# A nanobody against a Lentimonas protein

The starting design was a nanobody (VHH) that sat against a helix of an unannotated protein from unclassified Lentimonas, possibly one domain of a longer chain. Nothing here was measured: every structure and outcome is a computed prediction.

Target sequence: MSSASTYKTTTAPHRRSTPKPKEFTPTAANIQALREALSLSKAAFAREVGVSPASINNWEKKTGTLNIHPDSLKKLKRLYESKEQ

Starting nanobody: QVQLVESGGGSVQAGGSLRLSCAASGRTDSIKFMAWFRQAPGKERENVAVITRRTGRTYYAESVKGRFTISRDNAKNTVYLQMNSLKPEDTAVYYCAAVTRLPGDLFAAEGYDYWGQGTQVTVSS

This is the structural model for those sequences.
């Protein structure tokens, strides 16, 4: 049983430099963190994602599951991938 | 490289409070996010709270909102978790975590590269 960065794999324990998952998970917090990492206003971010600024407001305020059109999700993932580099 | 050390765990009766500390050392200026996670026996590690280094924005798991507060002291490179109104279901090992880049999911353990050893919190009825 071991880990890792944490848990537990054994002895040499830790520390993985393995690449982190590259998938973007579209939750309110993750969208807000992405927008802030890009240093974009809600209006500018909305233009990049192809939605209205009201959609960005609603996404960032919602608790729970977001309903995001597949085309917008693709643009969010592309923005995340560009920032990760 | 970043090292994290948690402290402040212990045993407390339900309704009580504890404050956890996480002291960061090493290249702390490269940290972008710090978080608390917890793992109860037989369960998967779950996020409790996240704080951004630059703006101090905070995020909380729904189960702890209104009861727990994450905060930071930049001068000491330390993050805290104030836990109030503790319940037996809060019993777990609590871990401090940090990352130096934007993860794809702030709430997933896989997004964090640096971890402390954990501190036990036990809440009895």
């Amino acid at each position: 049983m071991s880990s890792a960065s944490t848990y537990k794999t054994t002895t040499a324990p830790h520390r993985r430099s393995t690449p982190k998952p590259k998938e973007f998970t579209p939750t309110a917090a993750n969208i807000q963190a992405l927008r802030e990492a890009l240093s974009l206003s809600k209006a500018a971010f909305a233009r990049e994602v192809g939605v209205s600024p009201a959609s960005i407001n609603n996404w960032e305020k919602k608790t729970g599951t977001l309903n995001i059109h597949p085309d917008s999700l693709k643009k969010l993932k592309r923005l995340y991938e560009s920032k990760e580099q | 490289q970043v090292q994290l050390v948690e402290s402040g765990g212990g045993s407390v009766q339900a309704g009580g409070s504890l404050r956890l500390s996480c002291a960061a050392s090493g290249r702390t200026d490269s940290i972008k996010f710090m978080a608390w996670f917890r793992q109860a026996p037989g369960k998967e590690r779950e996020n409790v709270a996240v704080i951004t280094r630059r703006t101090g924005r905070t995020y909380y798991a729904e189960s702890v909102k209104g009861r727990f507060t994450i905060s930071r002291d930049n001068a000491k490179n330390t993050v805290y978790l104030q836990m109030n109104s503790l319940k037996p279901e809060d019993t777990a090992v609590y871990y401090c975590a940090a990352v130096t880049r934007l993860p794809g999911d702030l709430f997933a353990a896989e997004g964090y590269d640096y971890w402390g050893q954990g501190t036990q919190v036990t809440v009895s009825s």

Residues are numbered sequentially along each chain, without an antibody numbering scheme.

The binder's CDR3 supplied much of the interface. Its Leu102 lay against target Ala33, Leu34 and Tyr80, while Leu106 and Phe107 covered target Ala29. The backbone of binder Gly104 hydrogen-bonded to target Thr25 and Tyr80, and binder Asp105 bonded to target Asn30. From CDR2, Arg57 formed a salt bridge with target Glu36 and Tyr59 bonded to target Gln32. In CDR1, Phe33 rested on target Ala33.

Each variant was made from, and compared with, the best design so far, called the template.

## The face of the target helix

With Arg57Tyr and Leu102Gln, the predicted affinity fell sharply. Tyr57 still lay against target Gln32 and Glu36 but could not form the salt bridge. Gln102 added hydrogen bonds to the helix backbone, yet placed a polar amide in a largely nonpolar site. Either change could have been costly, and the starting design remained the template.

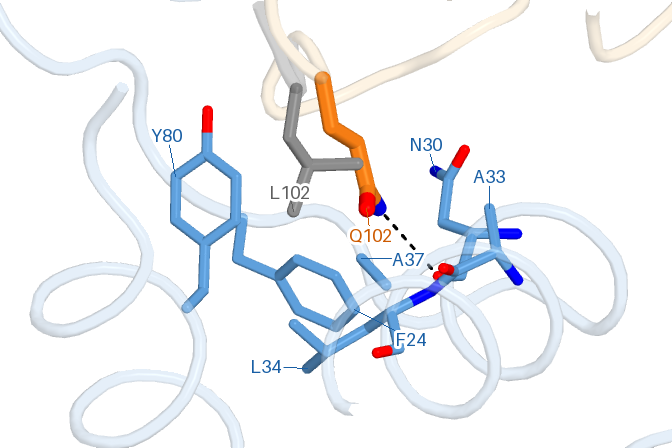
Leu102Gln near target Leu34 and Tyr80, with the old binder laid onto the new pose; old side chains are gray, new ones orange and target residues blue. These views use one predicted model apiece and draw its polar contacts as dashes; the discussion ignores those that don't recur across predictions.

According to the structural model, Leu106Tyr with Phe107Met greatly decreased binding. No reliable pose emerged, so the new contacts were unknown. Leu106 had fitted against target Ala29 and Ala33, where a bulky tyrosine may have lacked room, and methionine removed the neighboring ring that covered Ala29.

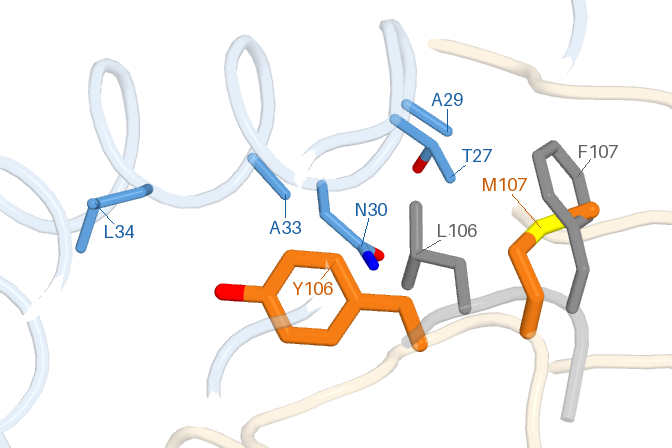
Leu106Tyr and Phe107Met, with target Ala29, Asn30 and Ala33.

I read Leu106Gln with Phe107His as a large loss for predicted binding. Again the complex could not be placed with confidence. Alanines on a helix offer small methyl groups and no side-chain hydrogen-bond partners, so covering them with two polar residues probably repaid little of the cost of shedding water.

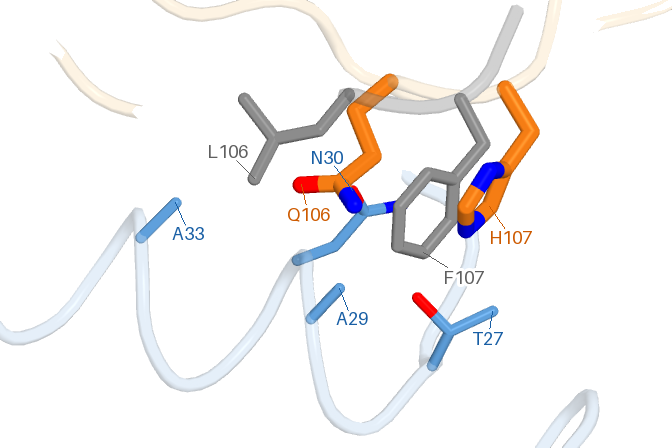
Leu106Gln and Phe107His beside target Ala29 and Ala33.

## The margins of the interface

Once Thr52Val and Ala108Asp were introduced, the binder was predicted to bind more readily. Neither position touched the target consistently before or after, although the pose moved. The contacts did not explain the gain, and neither mutation could be credited alone. Both were carried into the new template.

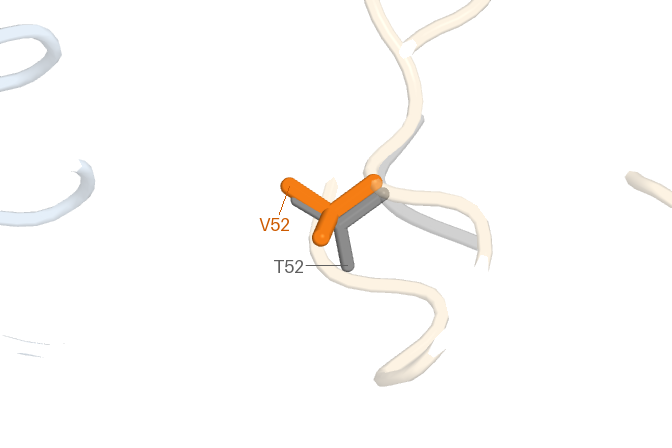
Thr52Val, with no target residue close enough to be drawn.

For Ala109Pro with Gly111Asp, the computed verdict was improved binding. Pro109 made no lasting contact, and Asp111 only grazed target Lys22. In the adjusted pose, binder Tyr59 settled against target Gln32 and binder Leu102 reached target Ala37. Proline may have stiffened CDR3, and aspartate may have suited the nearby positive charge. This variant became the template.

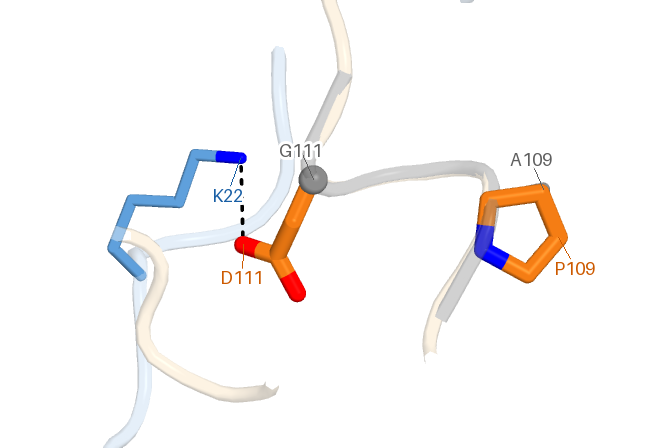
Ala109Pro and Gly111Asp, with target Lys22.

## The polar contacts and the CDR3 loop

With Arg57Asn and Asp105Glu, the modelled affinity dropped steeply. Asn57 hydrogen-bonded to target Glu36 but gave up arginine's salt bridge and packing. The longer Glu105 kept the bond to target Asn30 while losing contact with Thr25. Binder Tyr59 also lost its bond to target Gln32. Retaining a hydrogen-bond partner at each mutated site was apparently not enough.

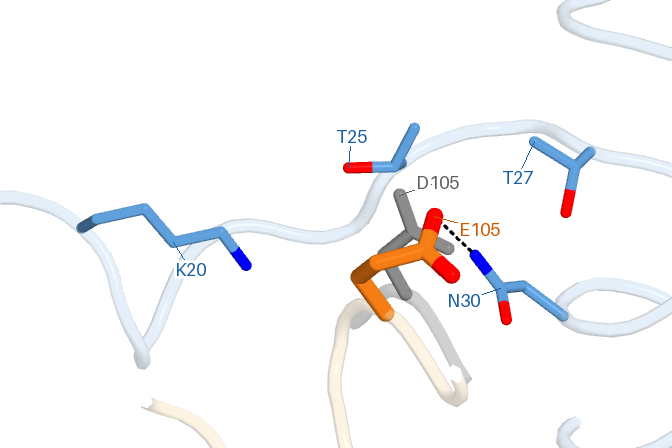
Asp105Glu near target Thr25 and Asn30.

In the model, Tyr59His decreased binding. Histidine still rested on target Ala29, but the packing and hydrogen bond with Gln32 disappeared. A new contact between binder Leu102 and target Lys83 did not make up for this. The single mutation suggested that tyrosine's longer reach mattered.

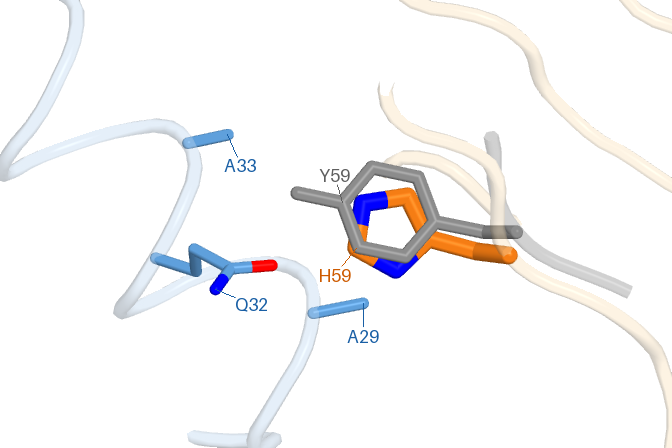
Tyr59His beside target Ala29, Gln32 and Ala33.

I count Pro103Arg with Asp105Ser as a heavy predicted loss. Pro103 had only brushed target Tyr80. Arg103 bonded to it through the backbone but brought a positive charge close to target Arg15. Ser105 lost the contact with target Thr25 and the bond to Asn30. The shifted pose gained a salt bridge between binder Arg54 and target Glu36, which apparently could not offset the likely repulsion and lost contacts.

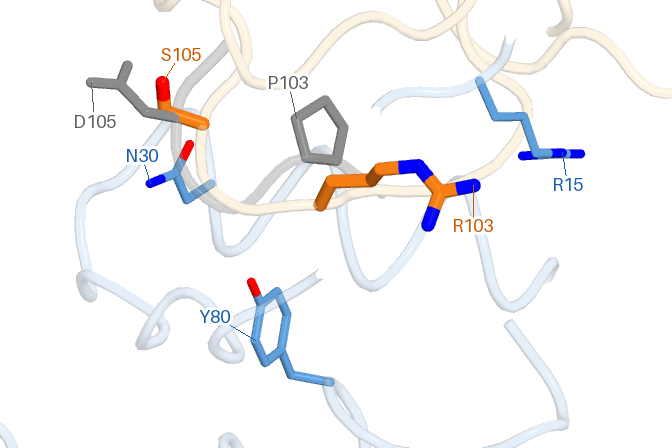
Pro103Arg and Asp105Ser with target Arg15, Asn30 and Tyr80, the old binder laid onto the new pose.

Carrying Leu102Gly and Gly104Ile, the binder was expected to bind far less readily, and no dependable pose was found. Glycine removed the side chain that had spanned target Ala33, Leu34, Ala37 and Tyr80. Branched isoleucine may also have distorted the loop where Gly104 had made backbone bonds to target Thr25, Asn30 and Tyr80.

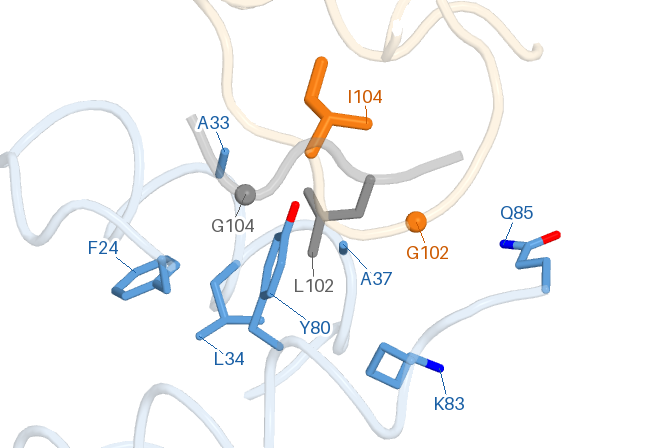
Leu102Gly and Gly104Ile near target Phe24, Leu34 and Tyr80.

The predicted verdict on Arg54Lys with Arg57Asn was worsened binding. Position 54 lost only a faint contact with target Glu36. Asn57 again replaced the salt bridge with a hydrogen bond, and binder Tyr59 again let go of target Gln32. The earlier Arg57Asn variant had fared worse still, which hinted that Asp105Glu carried a cost of its own.

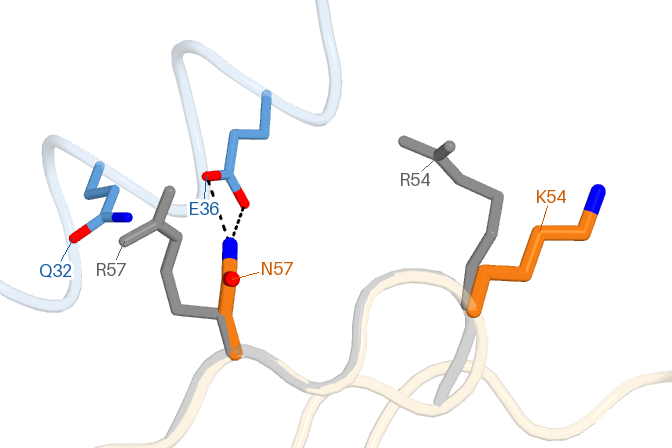
Arg54Lys and Arg57Asn with target Gln32 and Glu36, the old binder laid onto the new pose.

With Tyr59Trp and Leu106Ala, the computed affinity fell a long way. Trp59 kept a hydrogen bond to target Gln32 but moved from Ala29 toward Ala33 and Glu36, and binder Arg57 lost its salt bridge. Ala106 retained its backbone bond to target Asn30 but no longer covered Ala29 or Ala33. The larger ring may have displaced its neighbor, while the smaller side chain left the helix less well covered.

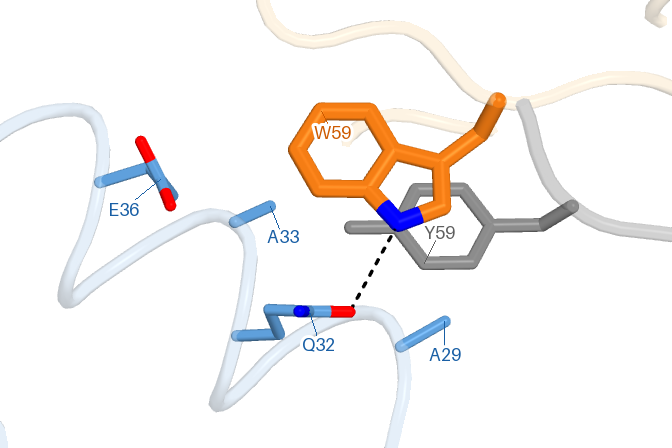
Tyr59Trp along target Ala29, Gln32, Ala33 and Glu36.

The model indicated that Arg57Ser with Gly104Leu weakened binding. Ser57 hydrogen-bonded to target Glu36 without a salt bridge, and binder Tyr59 lost its bond to target Gln32. Leu104 found new packing against target Lys22, Glu23, Phe24 and Tyr80 and kept the backbone bond to Thr25, but lost those to Asn30 and Tyr80. A side chain could thus fit at position 104, though this pair brought no net benefit.

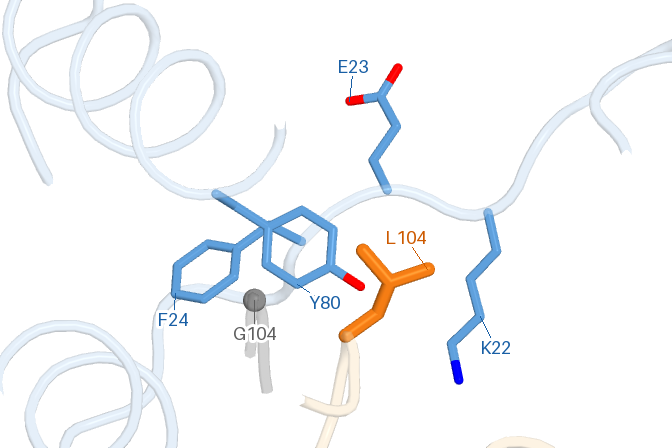
Gly104Leu beside target Lys22, Glu23, Phe24 and Tyr80.

As I see it, Asp105Leu was a severe loss for predicted binding. This mutation alone left the model without a credible pose. Leucine is close to aspartate in size but has no side-chain group to hydrogen-bond with target Asn30. Together with the glutamate and serine variants, it suggested that the site needed both aspartate's polarity and its length.

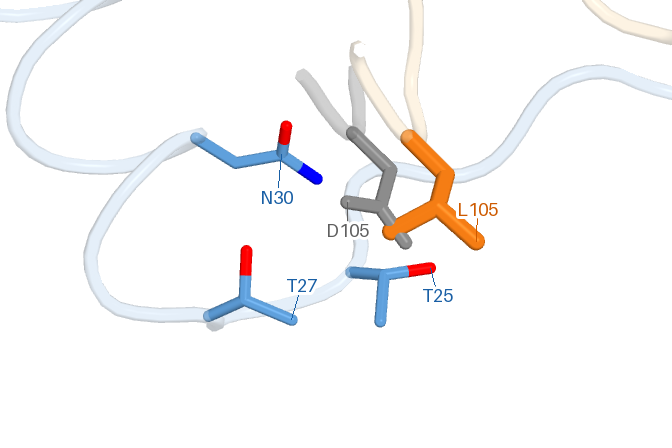
Asp105Leu near target Thr25, Thr27 and Asn30.

With Arg101Gly in place, the binder was predicted to bind about as before. Arg101 had made only a glancing contact with target Glu84, and glycine made none that persisted. Binder Asp111 gained a backbone bond to target Lys22 as the pose moved. The arginine seemed dispensable, but its removal offered no clear advantage, so the template kept it.

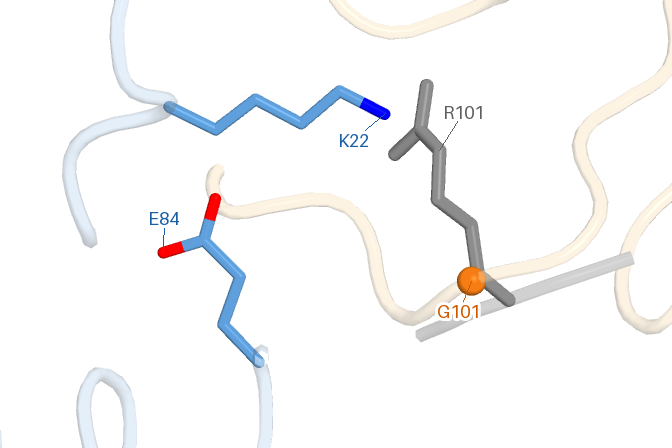
Arg101Gly, with target Lys22 and Glu84.

## Along the helix from Ala29 to Ser39

For Leu106Ile, the modelled verdict was improved binding. Isoleucine kept the backbone bond to target Asn30 and the contact with Ala33, but left Ala29. The binder repositioned: its Phe33 reached target Ala37, its Arg54 bonded to target Ser39, and its Thr55 bonded to target Glu36. In exchange, binder Leu102 left target Ala33 and Ala37, and binder Gly104 lost its bond to target Asn30. Moving the branch nearer the backbone, while keeping size and hydrophobicity, probably allowed a better overall seating. Ile106 joined the template.

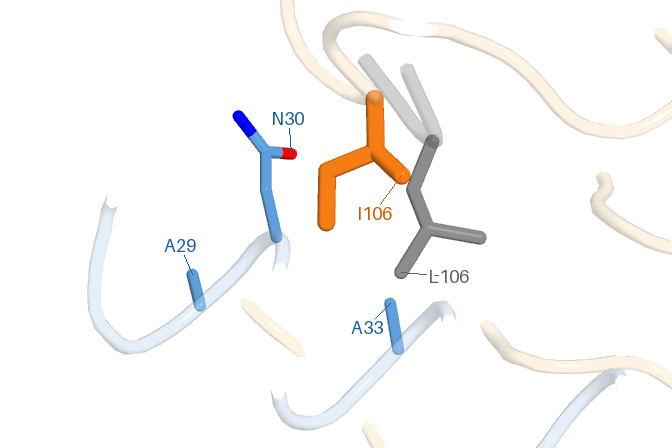
Leu106Ile beside target Ala29, Asn30 and Ala33.

With Phe33Tyr and Arg54Gly, the predicted affinity fell. Binder Tyr33 only skimmed target Ala33 and Ala37, perhaps because its hydroxyl suited that nonpolar patch poorly, and Gly54 could not bond to target Ser39. Binder Thr55 also lost hold of target Glu36. Binder Leu102 and Gly104 recovered their earlier contacts, so the pair seemed to undo much of the repositioning. Neither mutation was kept.

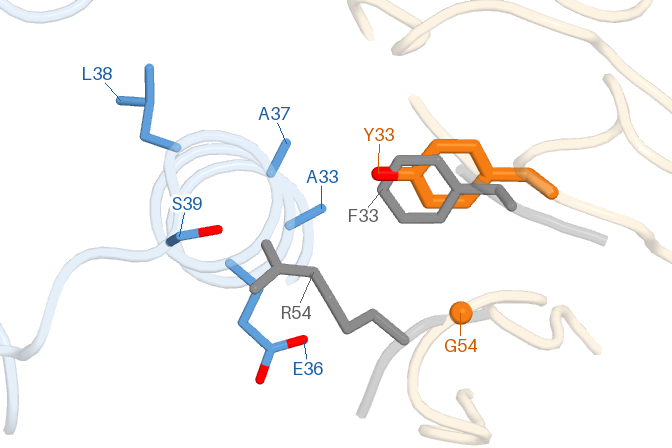
Phe33Tyr and Arg54Gly near target Ala33, Ala37 and Ser39.

## The whole interface

The best design carried Thr52Val, Leu106Ile, Ala108Asp, Ala109Pro and Gly111Asp. It was predicted to bind far better than the start, with a confidently modelled interface.

Final nanobody: QVQLVESGGGSVQAGGSLRLSCAASGRTDSIKFMAWFRQAPGKERENVAVIVRRTGRTYYAESVKGRFTISRDNAKNTVYLQMNSLKPEDTAVYYCAAVTRLPGDIFDPEDYDYWGQGTQVTVSS

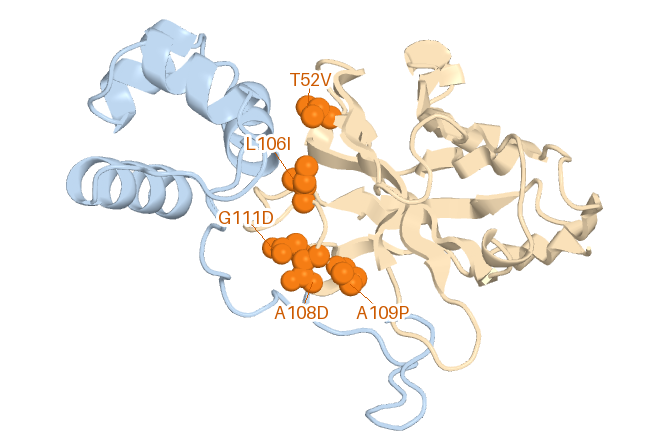
The final complex, with the target pale blue, the binder pale orange and side chains that differ from the start shown as orange spheres.

In this complex, binder Asp108 and Asp111 both formed salt bridges with target Lys22. These were not evident when the mutations first appeared, so they could not be assumed to explain the earlier gains.

The predictions favored nonpolar cover for the target's helix: phenylalanine at binder positions 33 and 107, isoleucine at 106, and leucine at 102 against target Leu34, Leu38 and Tyr80. Around that core they favored binder Arg57 opposite target Glu36, binder Tyr59 reaching target Gln32, and acidic residues near target Lys22. In CDR3 they favored Asp105 for target Asn30, with Gly104 bonding through its backbone to target Thr25 and Tyr80.

The single mutations gave the clearest warnings, against leucine at binder position 105 and histidine at 59. Paired mutations argued more tentatively against losing the charge at 57, placing polar or very differently sized side chains at 102 or 106, enlarging 104, or bringing a positive charge near target Arg15.